# Fitting a helical minibinder to a DRBM domain-containing protein

The surface to be covered is a patch of β-strands and neighbouring loop on a DRBM domain-containing protein from Rhizoctonia solani. It mixes charged, polar and hydrophobic side chains.

Target sequence, possibly one domain of the full protein: MARRYTLFVGTRDDYNDYNWLEAIETWAQRSRHKLEWMVDKSEDKYTARISIDGNLVSHVIGTGNNLRSARIKLIQELDRSEPAILTI

Starting sequence of the 64-residue minibinder: SSELEELFEAAKEKIKSLSDVVAALIQFERFYRENPGISEEERREEFQRFWKLYQEIKERQRQQ

Here is the predicted structure of the unmutated complex.
């Protein structure tokens, strides 16, 4: 039975400084999930998507001015998705 | 299956960029949902073909 797993731990003040990349990698390692990042650039925007165990999460994206910010936005969207995408 | 390999090769002919690979994967995931005869193992094999292509294009772009 799958339950929601929440990456973010902290107060509202911690959110923007949270190590989102480490958090999702830790979740994947401990839960034995394989992550595959897909990032592309169009003009001046990076767009990130992710595959979990060979299943593309096509409806959740992250965008940003660089690779890191696009991936962080994606992870934040995954962590707040309804229904839950990250589970145990 | 040889049918999925042929579909991949046809898609590959049209793929020039990383965004082309992502678009092709989205199309494949839709095709998989509409075709109950495709096993999960076959889906994973096809995903790995597209993933390998993604990595190849990414590496070529990094070297240029």
């Amino acid at each position: 039975m799958a339950r929601r797993y929440t990456l973010f731990v902290g107060t509202r003040d911690d959110y923007n400084d949270y190590n989102w990349l480490e958090a999702i990698e830790t979740w994947a390692q401990r839960s034995r999930h394989k992550l595959e990042w897909m990032v592309d650039k169009s003009e001046d925007k990076y767009t990130a998507r992710i595959s979990i165990d060979g299943n593309l999460v096509s409806h959740v994206i992250g965008t940003g001015n660089n690779l890191r910010s696009a991936r962080i936005k994606l992870i934040q969207e995954l962590d707040r998705s309804e229904p839950a995408i990250l589970t145990i | 299956s040889s049918e999925l390999e042929e579909l991949f090769e046809a898609a590959k002919e049209k793929i020039k960029s990383l965004s082309d690979v992502v678009a092709a994967l989205i199309q494949f995931e839709r095709f998989y949902r509409e075709n109950p005869g495709i096993s999960e193992e076959e889906r994973r094999e096809e995903f790995q073909r597209f993933w390998k292509l993604y990595q190849e294009i990414k590496e070529r772009q990094r070297q240029q």

On the target, the strands contribute Glu36 through Asp40, Arg49 and Ser51, and the loop contributes Asp53 through Leu56 and Ser58. Every structure and outcome here is computed, not measured in an experiment.

Each candidate makes one change to the parent, the best design so far, and is compared with it. The first parent is the starting design, which has no reliably predicted position on the target.

## Glu40→His

Problem: An imidazole ring replaces an acidic side chain in the binder's third helix. How does the candidate fare?

Solution: It underperforms the parent in silico and is dropped. Neither design docks convincingly, so there are no contacts to explain the loss.

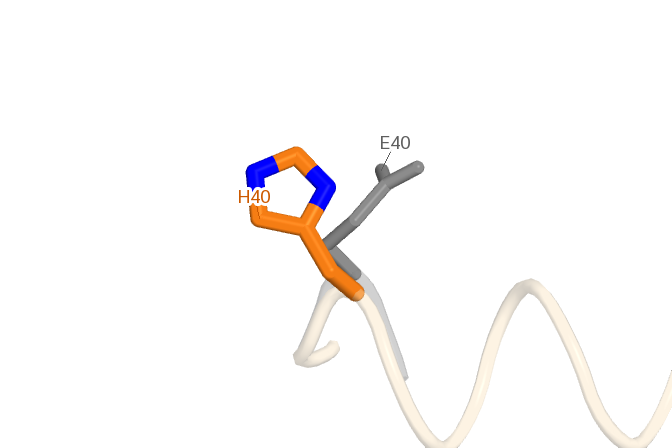
Glu40→His, with the old side chain in gray and the new in orange; target residues, blue in these close-ups, are too distant to appear here. Throughout, dashed lines are the polar contacts of just the one model drawn; only those that persist from model to model count as bonds in the text.

## Arg43→Met

Problem: What happens when a positively charged residue in helix 3 becomes a flexible, nonpolar methionine?

Solution: The candidate underperforms in silico, and Arg43 stays. The change removes charge and hydrogen-bond donors, but with both placements uncertain, no target partner can be named.

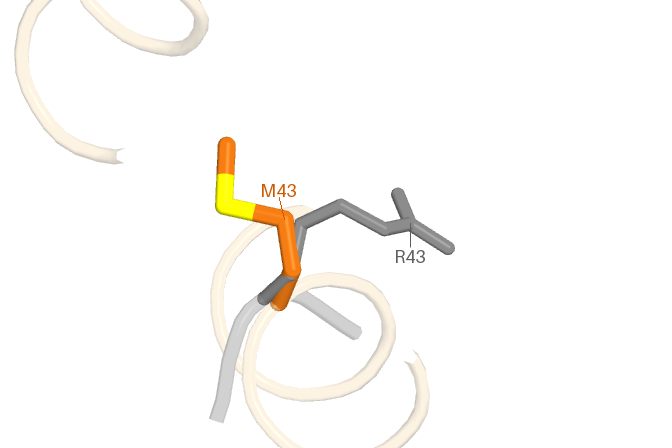
Arg43→Met, with no target residue near enough to draw.

## Leu25→Tyr

Problem: In helix 2, leucine gives way to a larger aromatic side chain tipped with a hydroxyl. Which does better?

Solution: Tyrosine underperforms leucine in silico. Its bulk or polarity may be unwelcome, though neither design has a dependable binding mode against which to check that idea.

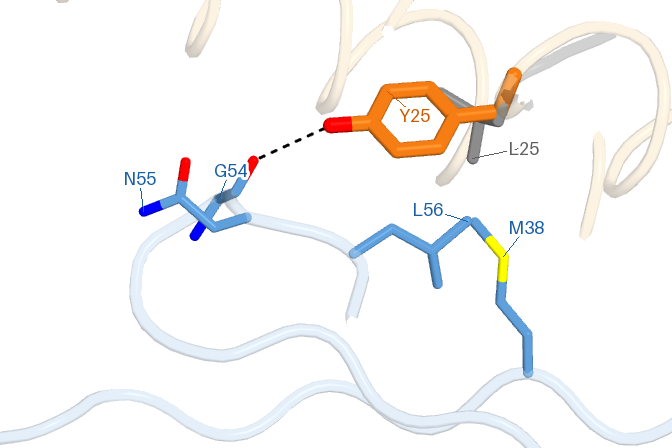
Leu25→Tyr beside target Met38, Gly54, Asn55 and Leu56.

## Lys16→Arg

Problem: Does it matter which basic residue occupies this position in a binder loop?

Solution: The two perform about equally in silico, so Lys16 remains. The positive charge is preserved, and the binder's placement is unresolved either way.

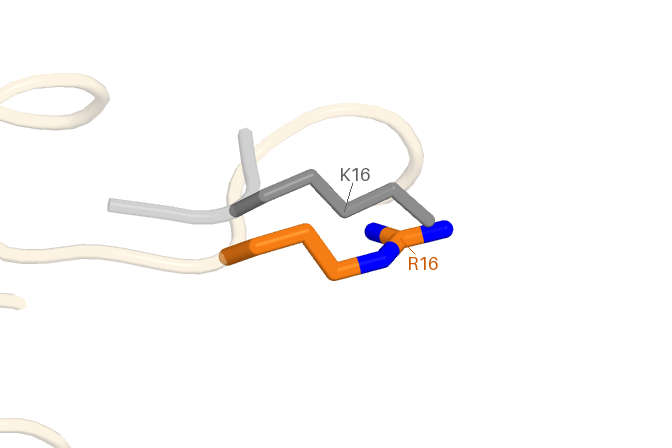
Lys16→Arg, with the target out of drawing range.

## Tyr54→Glu

Problem: An aromatic residue in helix 3 becomes acidic. What is the result?

Solution: In silico, the candidate underperforms and is set aside. Glutamate lacks the ring's broad packing surface, a possible cause that cannot be confirmed without a trustworthy complex for either design.

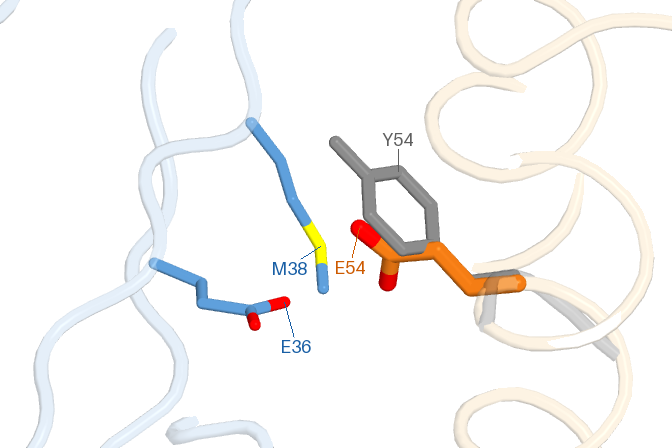
Tyr54→Glu near target Glu36 and Met38.

## Glu40→Trp

Problem: How does tryptophan, the largest side chain, compare with glutamate at position 40 of helix 3?

Solution: Like histidine, it underperforms in silico, and Glu40 is retained. The docking remains uncertain before and after. Both changes trade an acid for a ring, so the charge or helix-forming tendency of glutamate may be useful.

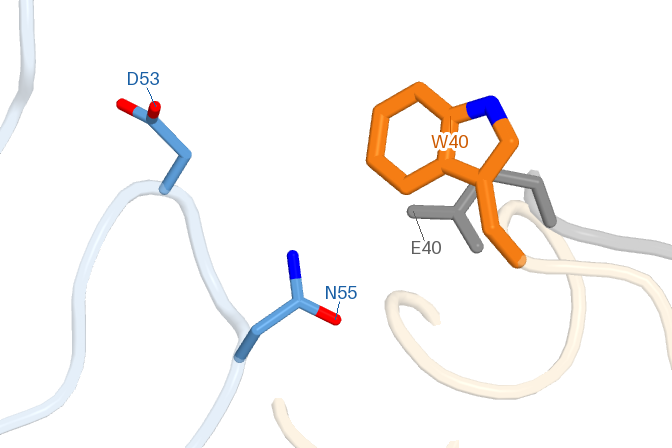
Glu40→Trp with target Asp53 and Asn55.

## Gln27→Glu

Problem: This change in helix 2 adds a negative charge while nearly preserving shape. What follows?

Solution: The candidate is roughly level with the parent in silico and is not adopted. With either the amide or the acid, the binder finds no well-defined seat on the target.

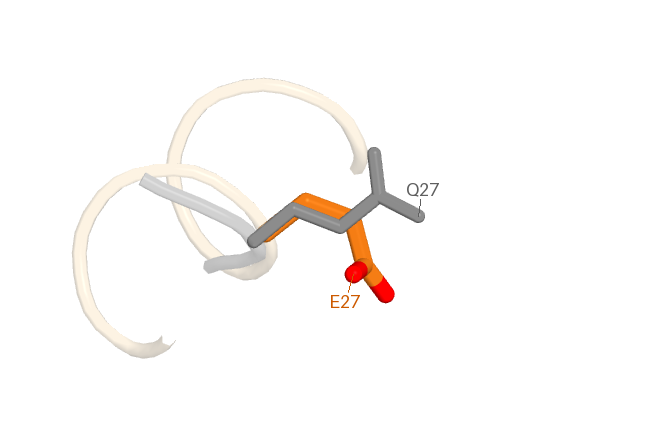
Gln27→Glu, with no target residue close enough to show.

## Trp51→His

Problem: In helix 3, a bulky indole becomes a small, polar ring. How does the candidate compare?

Solution: It about matches the parent in silico, so the parent stands. Neither ring yields a credible docked arrangement, which suggests that reducing size alone accomplishes little.

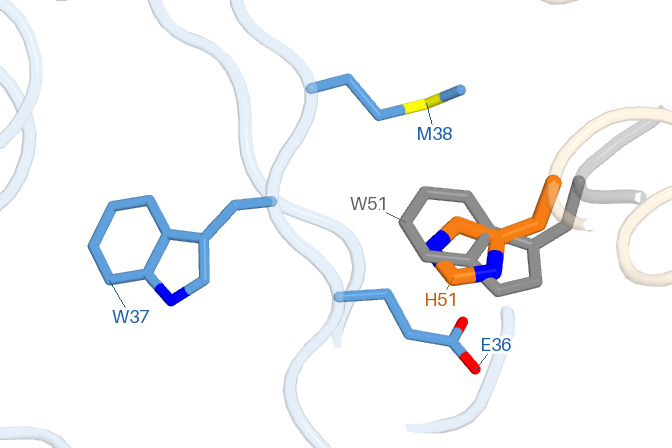
Trp51→His alongside target Glu36, Trp37 and Met38.

## Trp51→Phe

Problem: What if the same tryptophan becomes phenylalanine, with a single nonpolar ring?

Solution: This candidate outperforms the parent in silico and takes its place. Where the tryptophan design had no reliable placement, Phe51 now rests against target Glu36 and Met38. Methionine and the carbon stem of glutamate are both reasonable partners for an aromatic face. Taken together, the variants suggest that this spot suits a ring smaller than tryptophan's and less polar than histidine's.

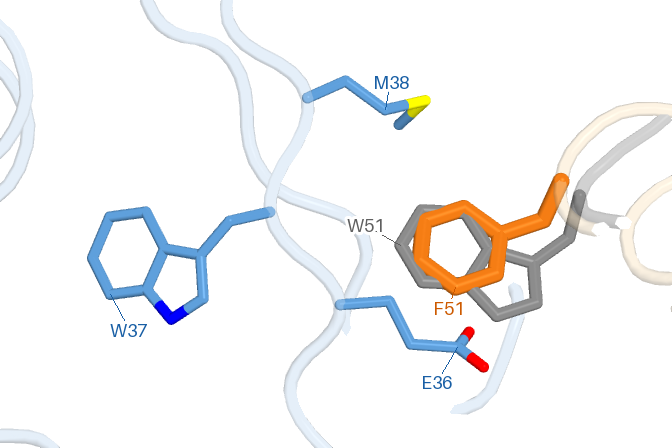
Trp51→Phe alongside target Glu36, Trp37 and Met38.

## Arg43→Tyr

Problem: With Phe51 in place, how does tyrosine do at position 43 of helix 3?

Solution: It underperforms by a wide margin in silico and is rejected. In the parent, Arg43 hydrogen-bonds to the backbone of target Gly54 and to Asn55, and also lies against Asn55. With tyrosine, the complex is no longer predicted with confidence. Since methionine also lost ground, the target loop probably favors arginine's long reach and multiple hydrogen-bond donors.

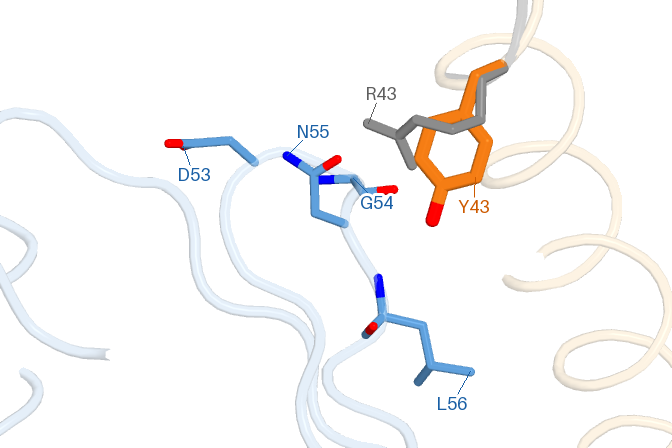
Arg43→Tyr with target Asp53, Gly54, Asn55 and Leu56.

## Phe47→Tyr

Problem: An aromatic ring in helix 3 gains a hydroxyl. What is the effect?

Solution: The candidate far outperforms the parent in silico, and Tyr47 is carried forward. Phe47 sits against target Glu36, Met38, Ser51 and Gly54. Tyrosine keeps that packing and adds hydrogen bonds to target Glu36 and Ser51. A hydroxyl can both donate and accept, so it plausibly satisfies polar groups that phenylalanine could only cover.

Contacts also adjust elsewhere. Binder Leu25 meets target Leu56, and binder Ile26 meets target Ser58. Meanwhile, binder Arg43 loses its packing against target Asn55, and binder Gln48 loses a hydrogen bond to target Glu36.

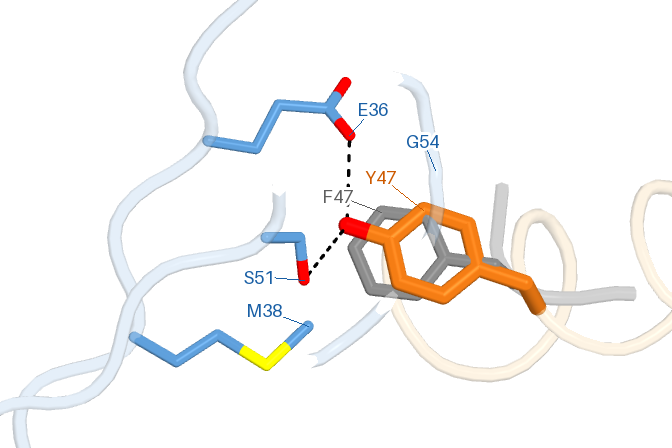
Phe47→Tyr among target Glu36, Met38, Ser51 and Gly54.

## Ile26→Lys

Problem: A branched hydrophobic residue in helix 2 becomes long and positively charged. How does the design respond?

Solution: It underperforms heavily in silico, so Ile26 stays. Isoleucine leans on target Ser58, whereas the lysine candidate has no settled position on the target. Placing a charge where a compact nonpolar group sat may be costly, though that modest contact does not fully explain so large a drop.

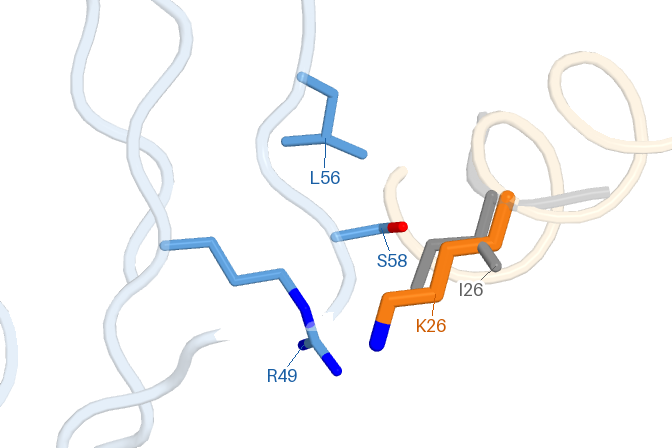
Ile26→Lys near target Arg49, Leu56 and Ser58.

## Arg44→Gln

Problem: What comes of replacing this arginine in helix 3 with a shorter, neutral amide?

Solution: Glutamine outperforms arginine in silico, making this candidate the parent. Arg44 only grazes target Asp53. Gln44 hydrogen-bonds to that residue's backbone and nestles against target Gly54. Although arginine near aspartate looks attractive on paper, the shorter side chain appears better placed to engage the loop's main chain.

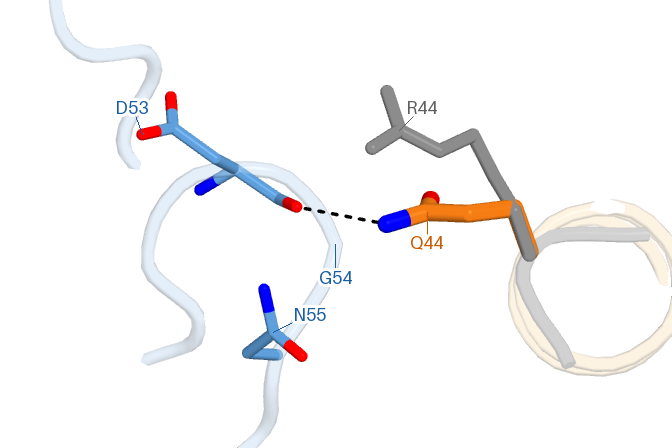
Arg44→Gln beside target Asp53, Gly54 and Asn55.

## Glu29→Asp

Problem: An acidic side chain in helix 2 is shortened by one methylene. Where does the candidate land?

Solution: In silico it underperforms sharply, and Glu29 is kept. The glutamate merely brushes target Leu56, yet with aspartate the docking becomes unreliable. That faint contact does not account for the result. Aspartate is a poorer helix former, so the cause may lie within the binder itself.

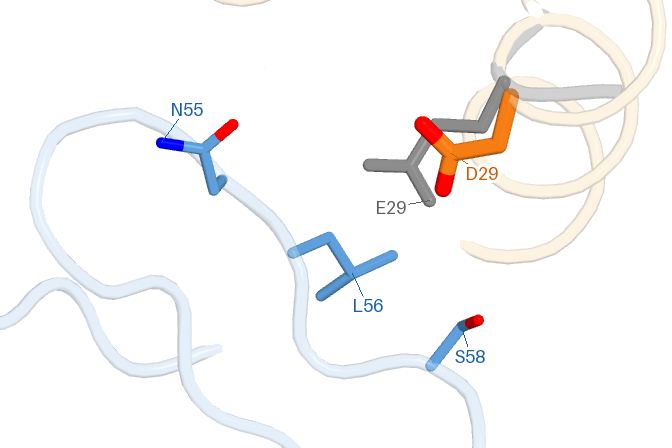
Glu29→Asp with target Asn55, Leu56 and Ser58.

## Gln48→Asn

Problem: In helix 3, an amide moves one carbon closer to the backbone. How does this compare with the parent?

Solution: The candidate underperforms in silico and is discarded. Gln48 makes only glancing contact with target Glu36. In the candidate, the binder shifts, and Asn48 hydrogen-bonds to target Asn55 and the backbone of Leu56. Binder Gln44 gains a bond to that same backbone.

Along helix 2, Val22 moves from target Arg49 to Asp40, Leu25 moves from target Leu56 to Arg49, and Ser19 leaves target Asp40. The new hydrogen bonds apparently fail to make up for the rearranged packing, including the lost leucine pairing.

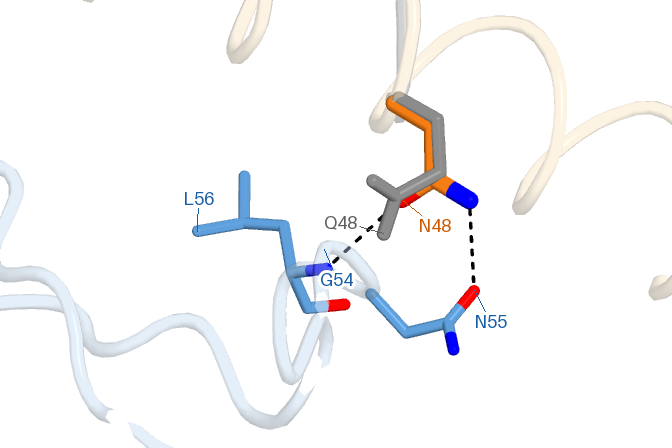
Gln48→Asn with target Gly54, Asn55 and Leu56.

## Ser19→Lys

Problem: A small polar residue in helix 2 becomes lysine. What difference does that make?

Solution: Very little: the designs are about even in silico, and Ser19 remains. Both side chains lie against target Asp40. Lysine could in principle form a salt bridge there, but only packing is predicted, and the opposite charge brings no evident advantage.

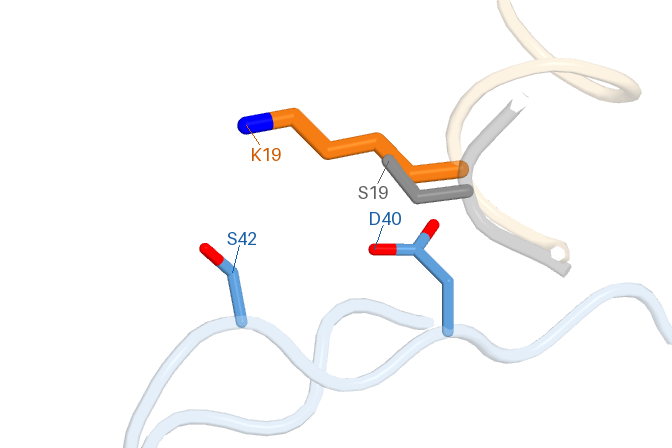
Ser19→Lys near target Asp40 and Ser42.

## Gln27→Ala

Problem: What happens when this glutamine in helix 2 is trimmed to a methyl group?

Solution: The candidate performs on a par with the parent in silico and is not taken up. Neither residue keeps up any contact with the target. Together with the earlier glutamate result, this suggests a tolerant position outside the interface.

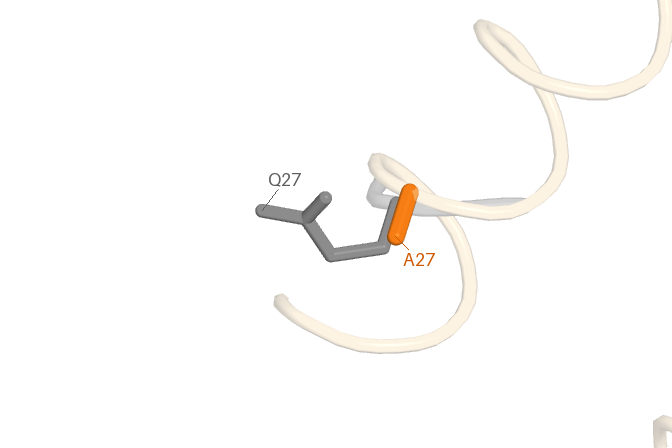
Gln27→Ala, with no target residue within drawing distance.

## The resulting design

The best design carries Arg44→Gln, Phe47→Tyr and Trp51→Phe. It far outperforms the starting design in silico, and its interface is predicted with confidence.

Final sequence: SSELEELFEAAKEKIKSLSDVVAALIQFERFYRENPGISEEERQEEYQRFFKLYQEIKERQRQQ

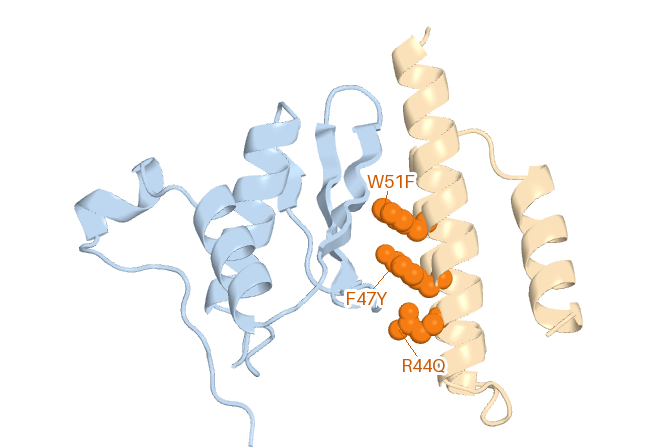
The whole final complex, with the target in pale blue, the binder in pale orange and the side chains that differ from the start as orange spheres.

## What this target wants from a binder

The predictions favor a row of aromatic residues along binder helix 3, laid across the target's strands. Position 47 does best with tyrosine, which packs against target Glu36, Ser51 and Gly54 while hydrogen-bonding to Glu36 and Ser51. Binder position 51 suits a compact nonpolar ring over target Glu36 and Met38. Binder Tyr54 covers target Met38 and Val39 and bonds to the Val39 backbone, which may in hindsight explain why glutamate fared worse.

At the target's loop, the predictions favor polar side chains that can reach the main chain. Binder Arg43 bonds to the backbone of target Gly54 and to Asn55, while binder Gln44 bonds to the backbone of target Asp53.

Helix 2 supplies supporting packing, with Leu18 and Ser19 on target Asp40, Val22 on target Arg49, and Leu25 on target Met38 and Leu56. Binder Ile26 and Glu29 are not among the main final contacts, yet both look worth preserving. Position 19 tolerates lysine, and position 27 accepts glutamate or alanine.

The predictions argue most strongly against tyrosine at binder position 43, lysine at 26 and aspartate at 29. They also disfavor asparagine at 48 and, in the starting design, histidine or tryptophan at 40, methionine at 43, tyrosine at 25 and glutamate at 54. Overall, they favor hydrogen bonds that add to existing packing over those that come with shifting the binder away from it.